A binder for this site on the DUF4183 domain-containing protein of Paenibacillus alvei has to cover exposed aliphatic and aromatic side chains while accommodating the lysines, arginines and threonines among them. Burying the first group is favorable, but taking water from the second is costly unless polar partners replace it. The structures and outcomes described here all come from computation, and none has been measured.

The target sequence is MRDSNGVIHVTARPWDIAITFGYPPGGDKTISVDDVFPPSGCTLIFPTPPLPTHPPEQVLKAETFQYITKSDGIKTTYTNDDTLMQYESSVIVDPATVSYTNLFINGMIQPPITYKVFTGVLIIDSIPEKGVPITLQFIRILQTGQG

The starting design, a 64-residue minibinder with two helices, is SHYEEDMRRIRRLRRLVRELDRNIDELIRMLEEGDASNDEIMRTIRRIQSLERQIMEVIEQLNQ

Predicted complex (target, then binder):
């Protein structure tokens, strides 16, 4: 499907590929490959609520651990075989066994809609540059009285 | 010709991308429903990764 400028678009997760020919036919061409989504940055301004005047509330403890890997510049599906043991990476645990997750790609937190986690499998909606670190952090909030 | 080869590559690219999308959807379905064996899941992951490599190869060929 060509647009009015003769650009051919091929779009599927995670690629948006645009091919432009300089001279039809057989002219120069250019190819653009874009990720489906990186989120644009935004500034959030939260009003400060009034501080309550009552006894201090209990702070709950949390366990944290993380699956750590690097992009090869191609894959969107990662497994336990992709762990980087030199960084003491965990496996990808069942997300039902933790309170929540955070995904970081090159140190940038990813919106939850851009990835899916299953036991032993991480699926992301982007192709990070080759060598970029990917960290899936697991947070388990502990009940009061647990050790 | 160079143009005819590129048009063949673009058609292949479109097929690969469509097949990749179907396989990702199937993988997610299998994992959400939990009715697939570990072997089926791993075969689908390997298929996805193979398709991703083939797509990158076609893009590389188009850049020549």
């Amino acid at each position: 499907m060509r647009d009015s400028n003769g650009v051919i678009h091929v779009t599927a997760r995670p690629w948006d590929i645009a091919i432009t020919f300089g001279y039809p036919p057989g002219g120069d061409k250019t190819i653009s490959v874009d990720d489906v989504f990186p989120p644009s940055g935004c500034t959030l301004i939260f009003p400060t609520p009034p501080l309550p005047t009552h006894p201090p509330e209990q702070v709950l403890k949390a366990e944290t651990f993380q699956y750590i890997t690097k992009s090869d510049g191609i894959k969107t599906t990662y497994t336990n075989d992709d762990t980087l043991m030199q960084y003491e990476s965990s496996v990808i645990v069942d997300p039902a066994t933790v309170s929540y997750t955070n995904l970081f790609i090159n140190g940038m937190i990813q919106p939850p809609i851009t990835y899916k986690v299953f036991t032993g499998v991480l699926i992301i909606d982007s192709i990070p540059e080759k060598g970029v670190p990917i960290t899936l952090q697991f947070i388990r909030i502990l009940q009061t009285g647990q050790g | 010709s160079h143009y005819e080869e590129d048009m063949r590559r673009i058609r292949r690219l479109r097929r690969l991308v469509r097949e990749l999308d179907r396989n990702i959807d199937e993988l997610i379905r299998m994992l959400e429903e939990g009715d697939a064996s570990n072997d089926e899941i791993m075969r689908t992951i390997r298929r996805i990764q193979s398709l991703e490599r083939q797509i990158m190869e076609v893009i590389e060929q188009l850049n020549q």

Each step modifies the running best, initially the starting design. Target residues are identified as such, and all others belong to the binder.

The first step, I10→T + D25→Q + L31→I, alters helix 1. I10 rests against target I8, I19 and F21, D25 forms a salt bridge with target R13, and L31 meets target F118 and V121. The variant ranks lower and is dropped. It has no reliably predicted binding position. Lost hydrophobic surface, lost charge or altered branching could each be responsible.

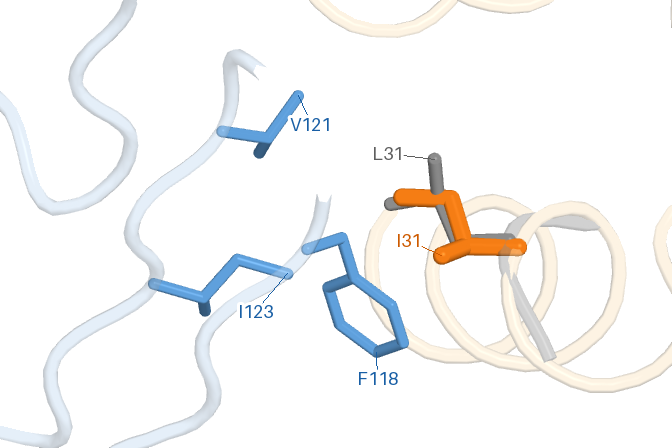
L31→I is overlaid on the earlier pose near target F118, V121 and I123, with the old side chain gray, the new one orange and target residues blue. In every panel, a dashed line is a polar contact in that particular model; the description keeps to bonds found in a majority of the models.

In helix 2, Q49→D replaces a glutamine that lies against target K75 and hydrogen-bonds to the backbone of target T77. Predicted affinity rises sharply, and this becomes the running best. The aspartate loses the hydrogen bond and only grazes target K75, while I28 gains contact with target I123. A negative charge near the lysine may be favorable, although the contacts hardly explain so large a gain.

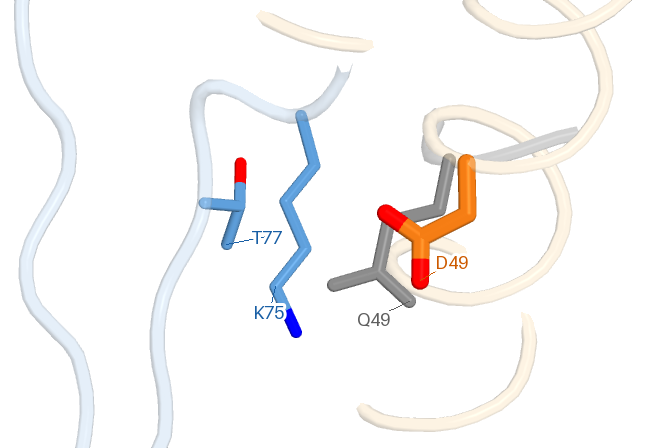
Q49→D is shown with target K75 and T77.

I55→V shortens a helix 2 side chain that leans on target W15. The predicted effect is negative, so isoleucine stays. Valine makes no lasting contact, and I59 loses target I17, suggesting that the extra carbon helps seat this end of the helix.

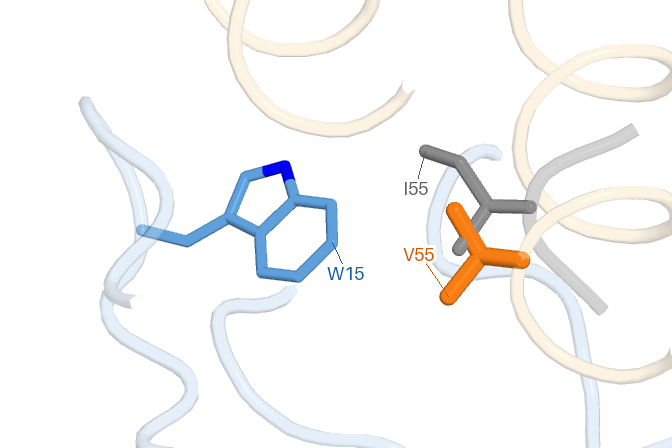
I55→V is shown beside target W15.

R47→E reverses a charge on helix 2 at a position with no persistent target contact. The ranking is essentially unchanged, and the substitution is not kept. Glutamate also finds no partner. Contacts from L13 to target V10 and from I59 to target I17 disappear without evident cost, so the latter loss alone probably does not explain the preceding result.

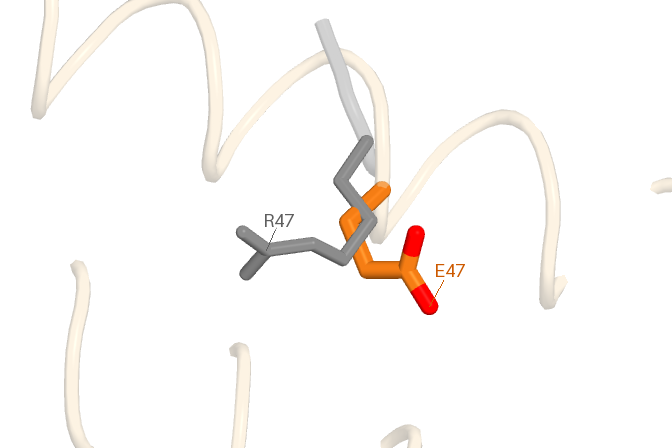
R47→E is shown with no target residue near enough to draw.

E52→S + I59→R changes helix 2 at two places. E52 touches target K75 and T76 and hydrogen-bonds to both the backbone and side chain of that threonine, while I59 contacts target W15 and I17. The variant is a far poorer predicted binder and is discarded. Its placement is uncertain. Serine may be too short to preserve the hydrogen bonds, or arginine may suit the hydrophobic patch badly.

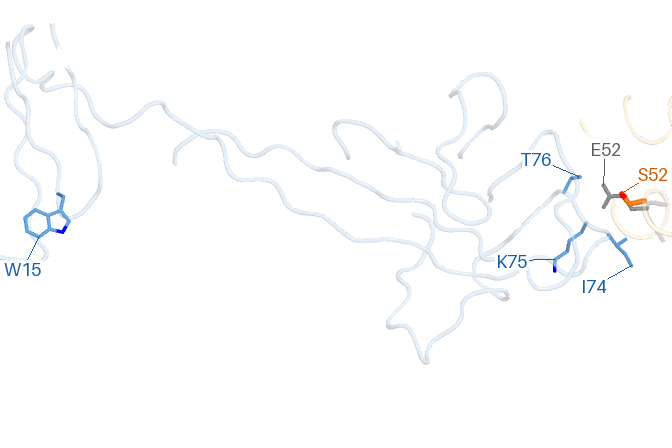
E52→S is shown with target W15, I74, K75 and T76.

On helix 1, D21→E + L27→F enlarges an aspartate paired with target R13 and a leucine touching target I123. Predicted affinity falls steeply, and neither substitution is retained. No dependable arrangement emerges. The longer acid might misalign the salt bridge, or the ring might crowd the interface.

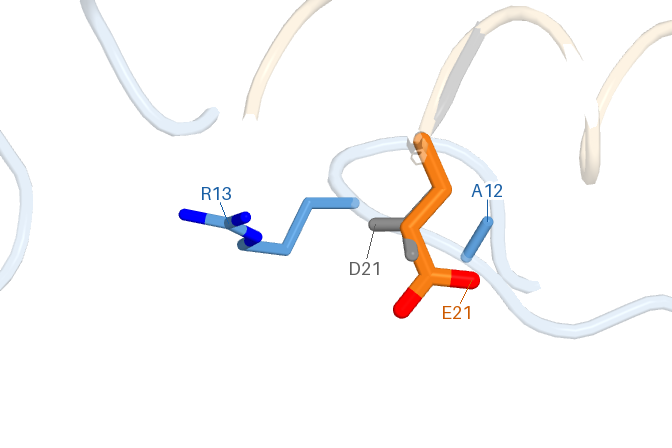
D21→E is superimposed on the earlier pose beside target A12 and R13.

D25→N neutralizes the other helix 1 partner of target R13 while preserving its size. Predicted affinity is about the same, and the running best stands. Asparagine holds no contact and the binder shifts, separating V17 from target V10 and A12, and I55 from target W15. This salt bridge therefore appears dispensable.

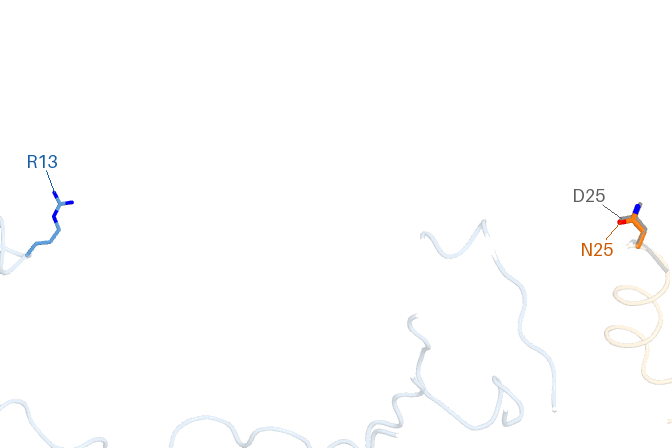
D25→N is shown with target R13.

R12→E + I24→S + I59→T spans both helices. R12 has no stable partner, I24 brushes target R13 and T76, and I59 lies against target W15 and I17. The combination ranks higher and is carried forward. None of the new residues steadily touches the target, and the binder moves, losing the V17 contacts with target V10 and A12 and the D25 bridge to target R13. The contacts do not explain the gain, which might reflect the new seating or a more negative overall charge.

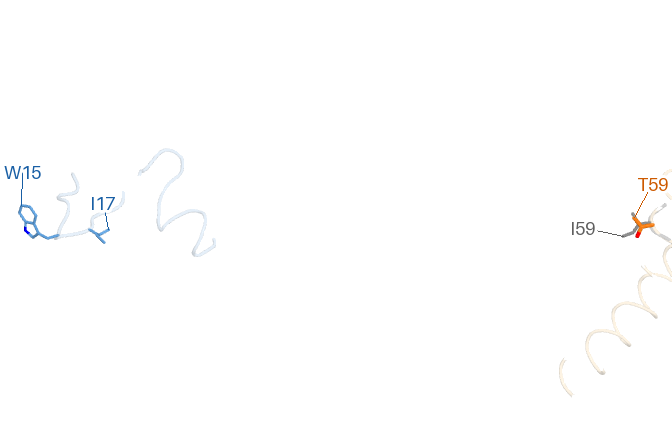
I59→T is shown near target W15 and I17.

I28→A + E32→Q + R53→G replaces residues that meet target K116, F118 and I74, respectively. It is expected to hurt greatly and is set aside. The complex can no longer be modelled with confidence. Alanine and glycine remove packing surface, and glycine may also weaken helix 2, but the individual effects cannot be separated.

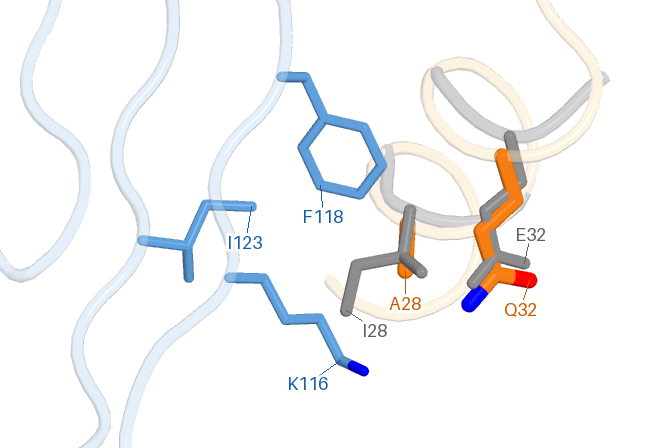
I28→A + E32→Q is overlaid on the earlier pose with target K116, F118 and I123.

E32→M + E52→L makes two glutamates hydrophobic, one resting on target F118 and the other touching target K75 and hydrogen-bonding to target T76. The variant ranks far lower, so both glutamates stay. Its binding geometry is unresolved. A leucine side chain cannot form those hydrogen bonds, a plausible cause, although methionine may contribute.

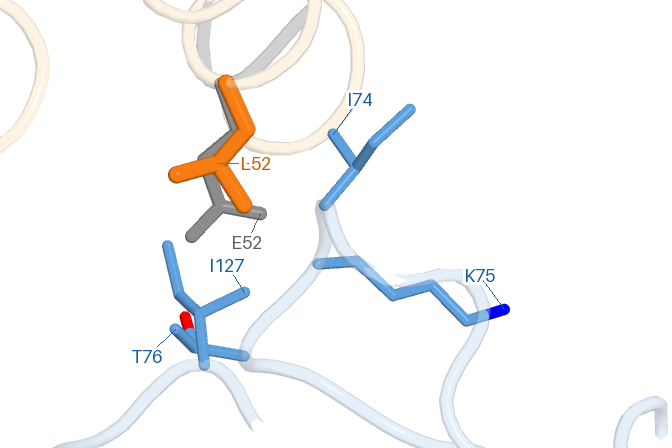
E52→L is placed on the earlier pose among target I74, K75, T76 and I127.

N38→E + T59→I changes two helix 2 residues that lack steady contacts. The predicted effect is neutral, and the pair is not adopted. E38 remains unengaged, while the restored isoleucine reaches target V10. An added hydrophobic contact evidently need not improve a design.

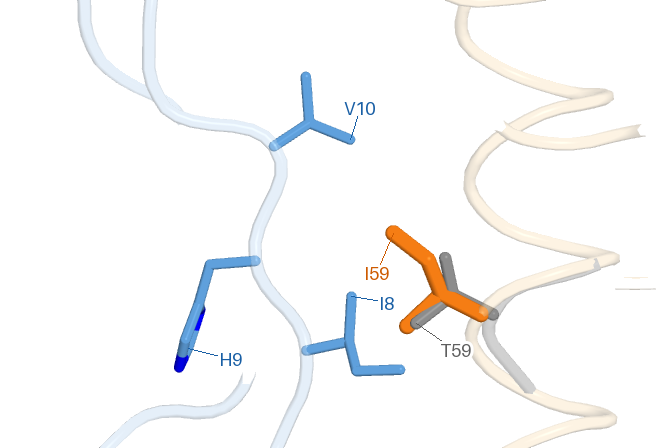
T59→I is shown near target I8, H9 and V10, with the old binder laid onto the new pose.

I28→V + M56→L makes conservative exchanges against target K116 and I74, respectively. The variant ranks about level with the running best, which is retained. Both new residues keep the same partners, suggesting that these positions tolerate modest changes in hydrophobic shape.

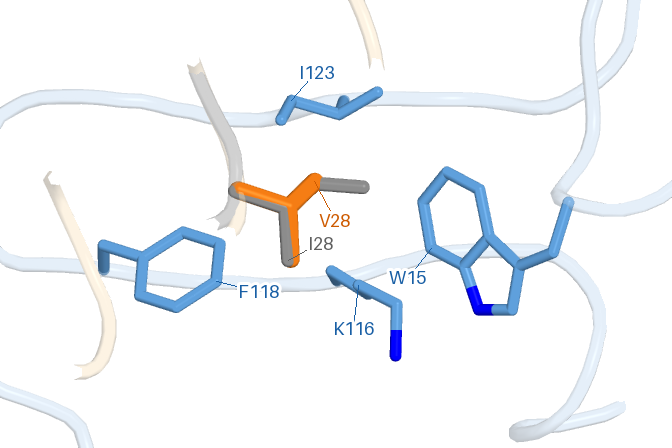
I28→V is shown with target W15, K116, F118 and I123, the old binder superimposed on the new pose.

E32→K reverses the charge of the helix 1 residue lying on target F118. Predicted affinity falls, and glutamate is kept. Lysine still contacts the ring, so the penalty may be electrostatic, perhaps involving target K116 on the same part of the surface.

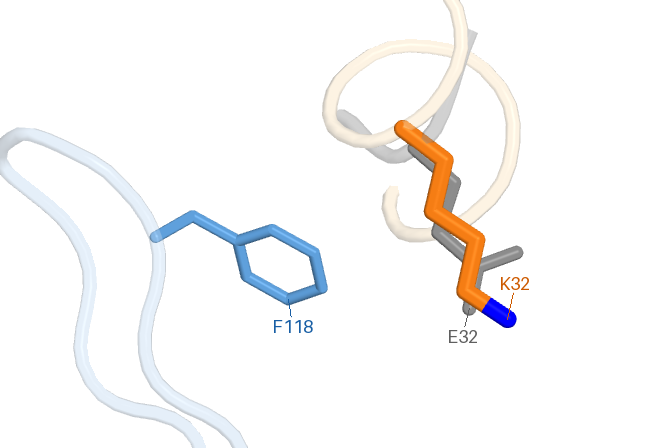
E32→K is shown against target F118.

In helix 2, R53→L + Q61→E replaces an arginine touching target I74 and a glutamine with no regular partner. The pair is expected to help and joins the running best. Leucine keeps the contact with target I74, while E61 makes no steady one. An aliphatic neighbor plausibly suits that isoleucine better, though both substitutions also make the binder more negative, and neither is tested alone.

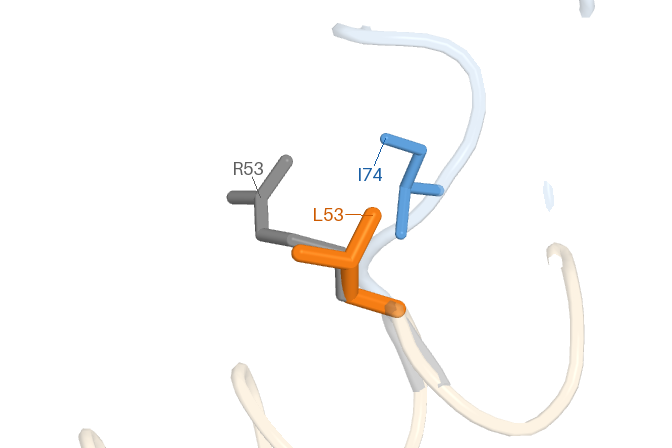
R53→L is shown beside target I74.

L53→E puts an acid in place of that leucine against target I74. The result is a poorer predicted binder, so leucine remains. Glutamate maintains the contact, but the binder shifts. Hydrophobic character seems to matter more here than additional negative charge.

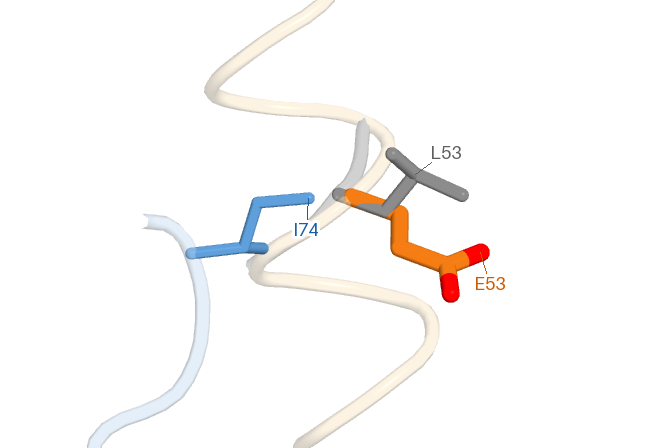
L53→E is shown beside target I74.

I28→D introduces a short acid where helix 1 presses against target K116. The predicted effect is strongly negative, and the substitution is rejected. No trustworthy binding position is found. Since valine is tolerated here, this position probably packs against the hydrocarbon portion of the lysine, where a carboxylate would lose water without necessarily gaining a salt bridge.

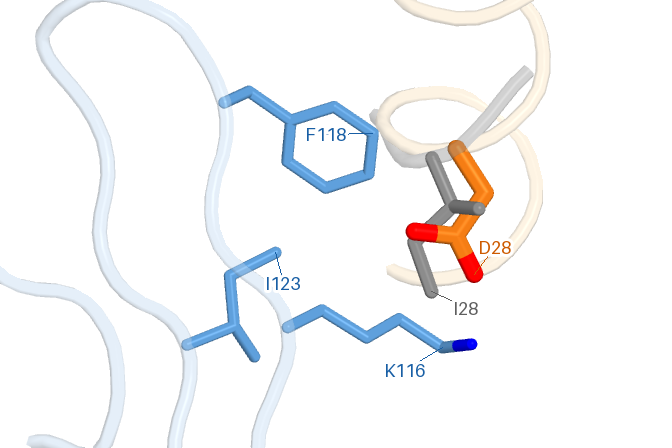
I28→D is overlaid on the earlier pose near target K116, F118 and I123.

The best design overall carries R12→E + I24→S + Q49→D + R53→L + I59→T + Q61→E. It ranks far higher than the starting design, and its interface is predicted with confidence.

Its sequence is SHYEEDMRRIRELRRLVRELDRNSDELIRMLEEGDASNDEIMRTIRRIDSLELQIMEVTEELNQ

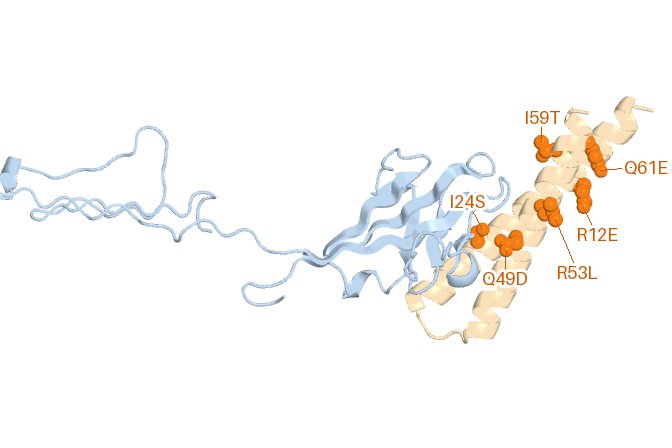
The final complex shows the target in pale blue, the binder in pale orange and the side chains that differ from the start as orange spheres.

The predictions favor an interface centered on the target's I74–T76 loop and adjoining strands. On helix 1, I28 meets target K116, L31 covers target F118 and V121, and E32 lies against target F118. Position 28 suits a branched hydrophobic residue, and position 32 prefers glutamate to lysine. On helix 2, I45 contacts target T77 and T79, though no alternative is tested, and hydrophobic residues at 53 and 56 share target I74. E52 supplies the hydrogen bonds to target T76 and appears worth preserving, although it is only replaced alongside other substitutions. Aspartate at 49, near target K75, gives the clearest individual predicted gain.

The predictions disfavor acids at 28 and 53, lysine at 32 and shortening I55 to valine. Negative charge thus appears useful only at particular positions, and even a neighboring target lysine may call for a hydrophobic partner.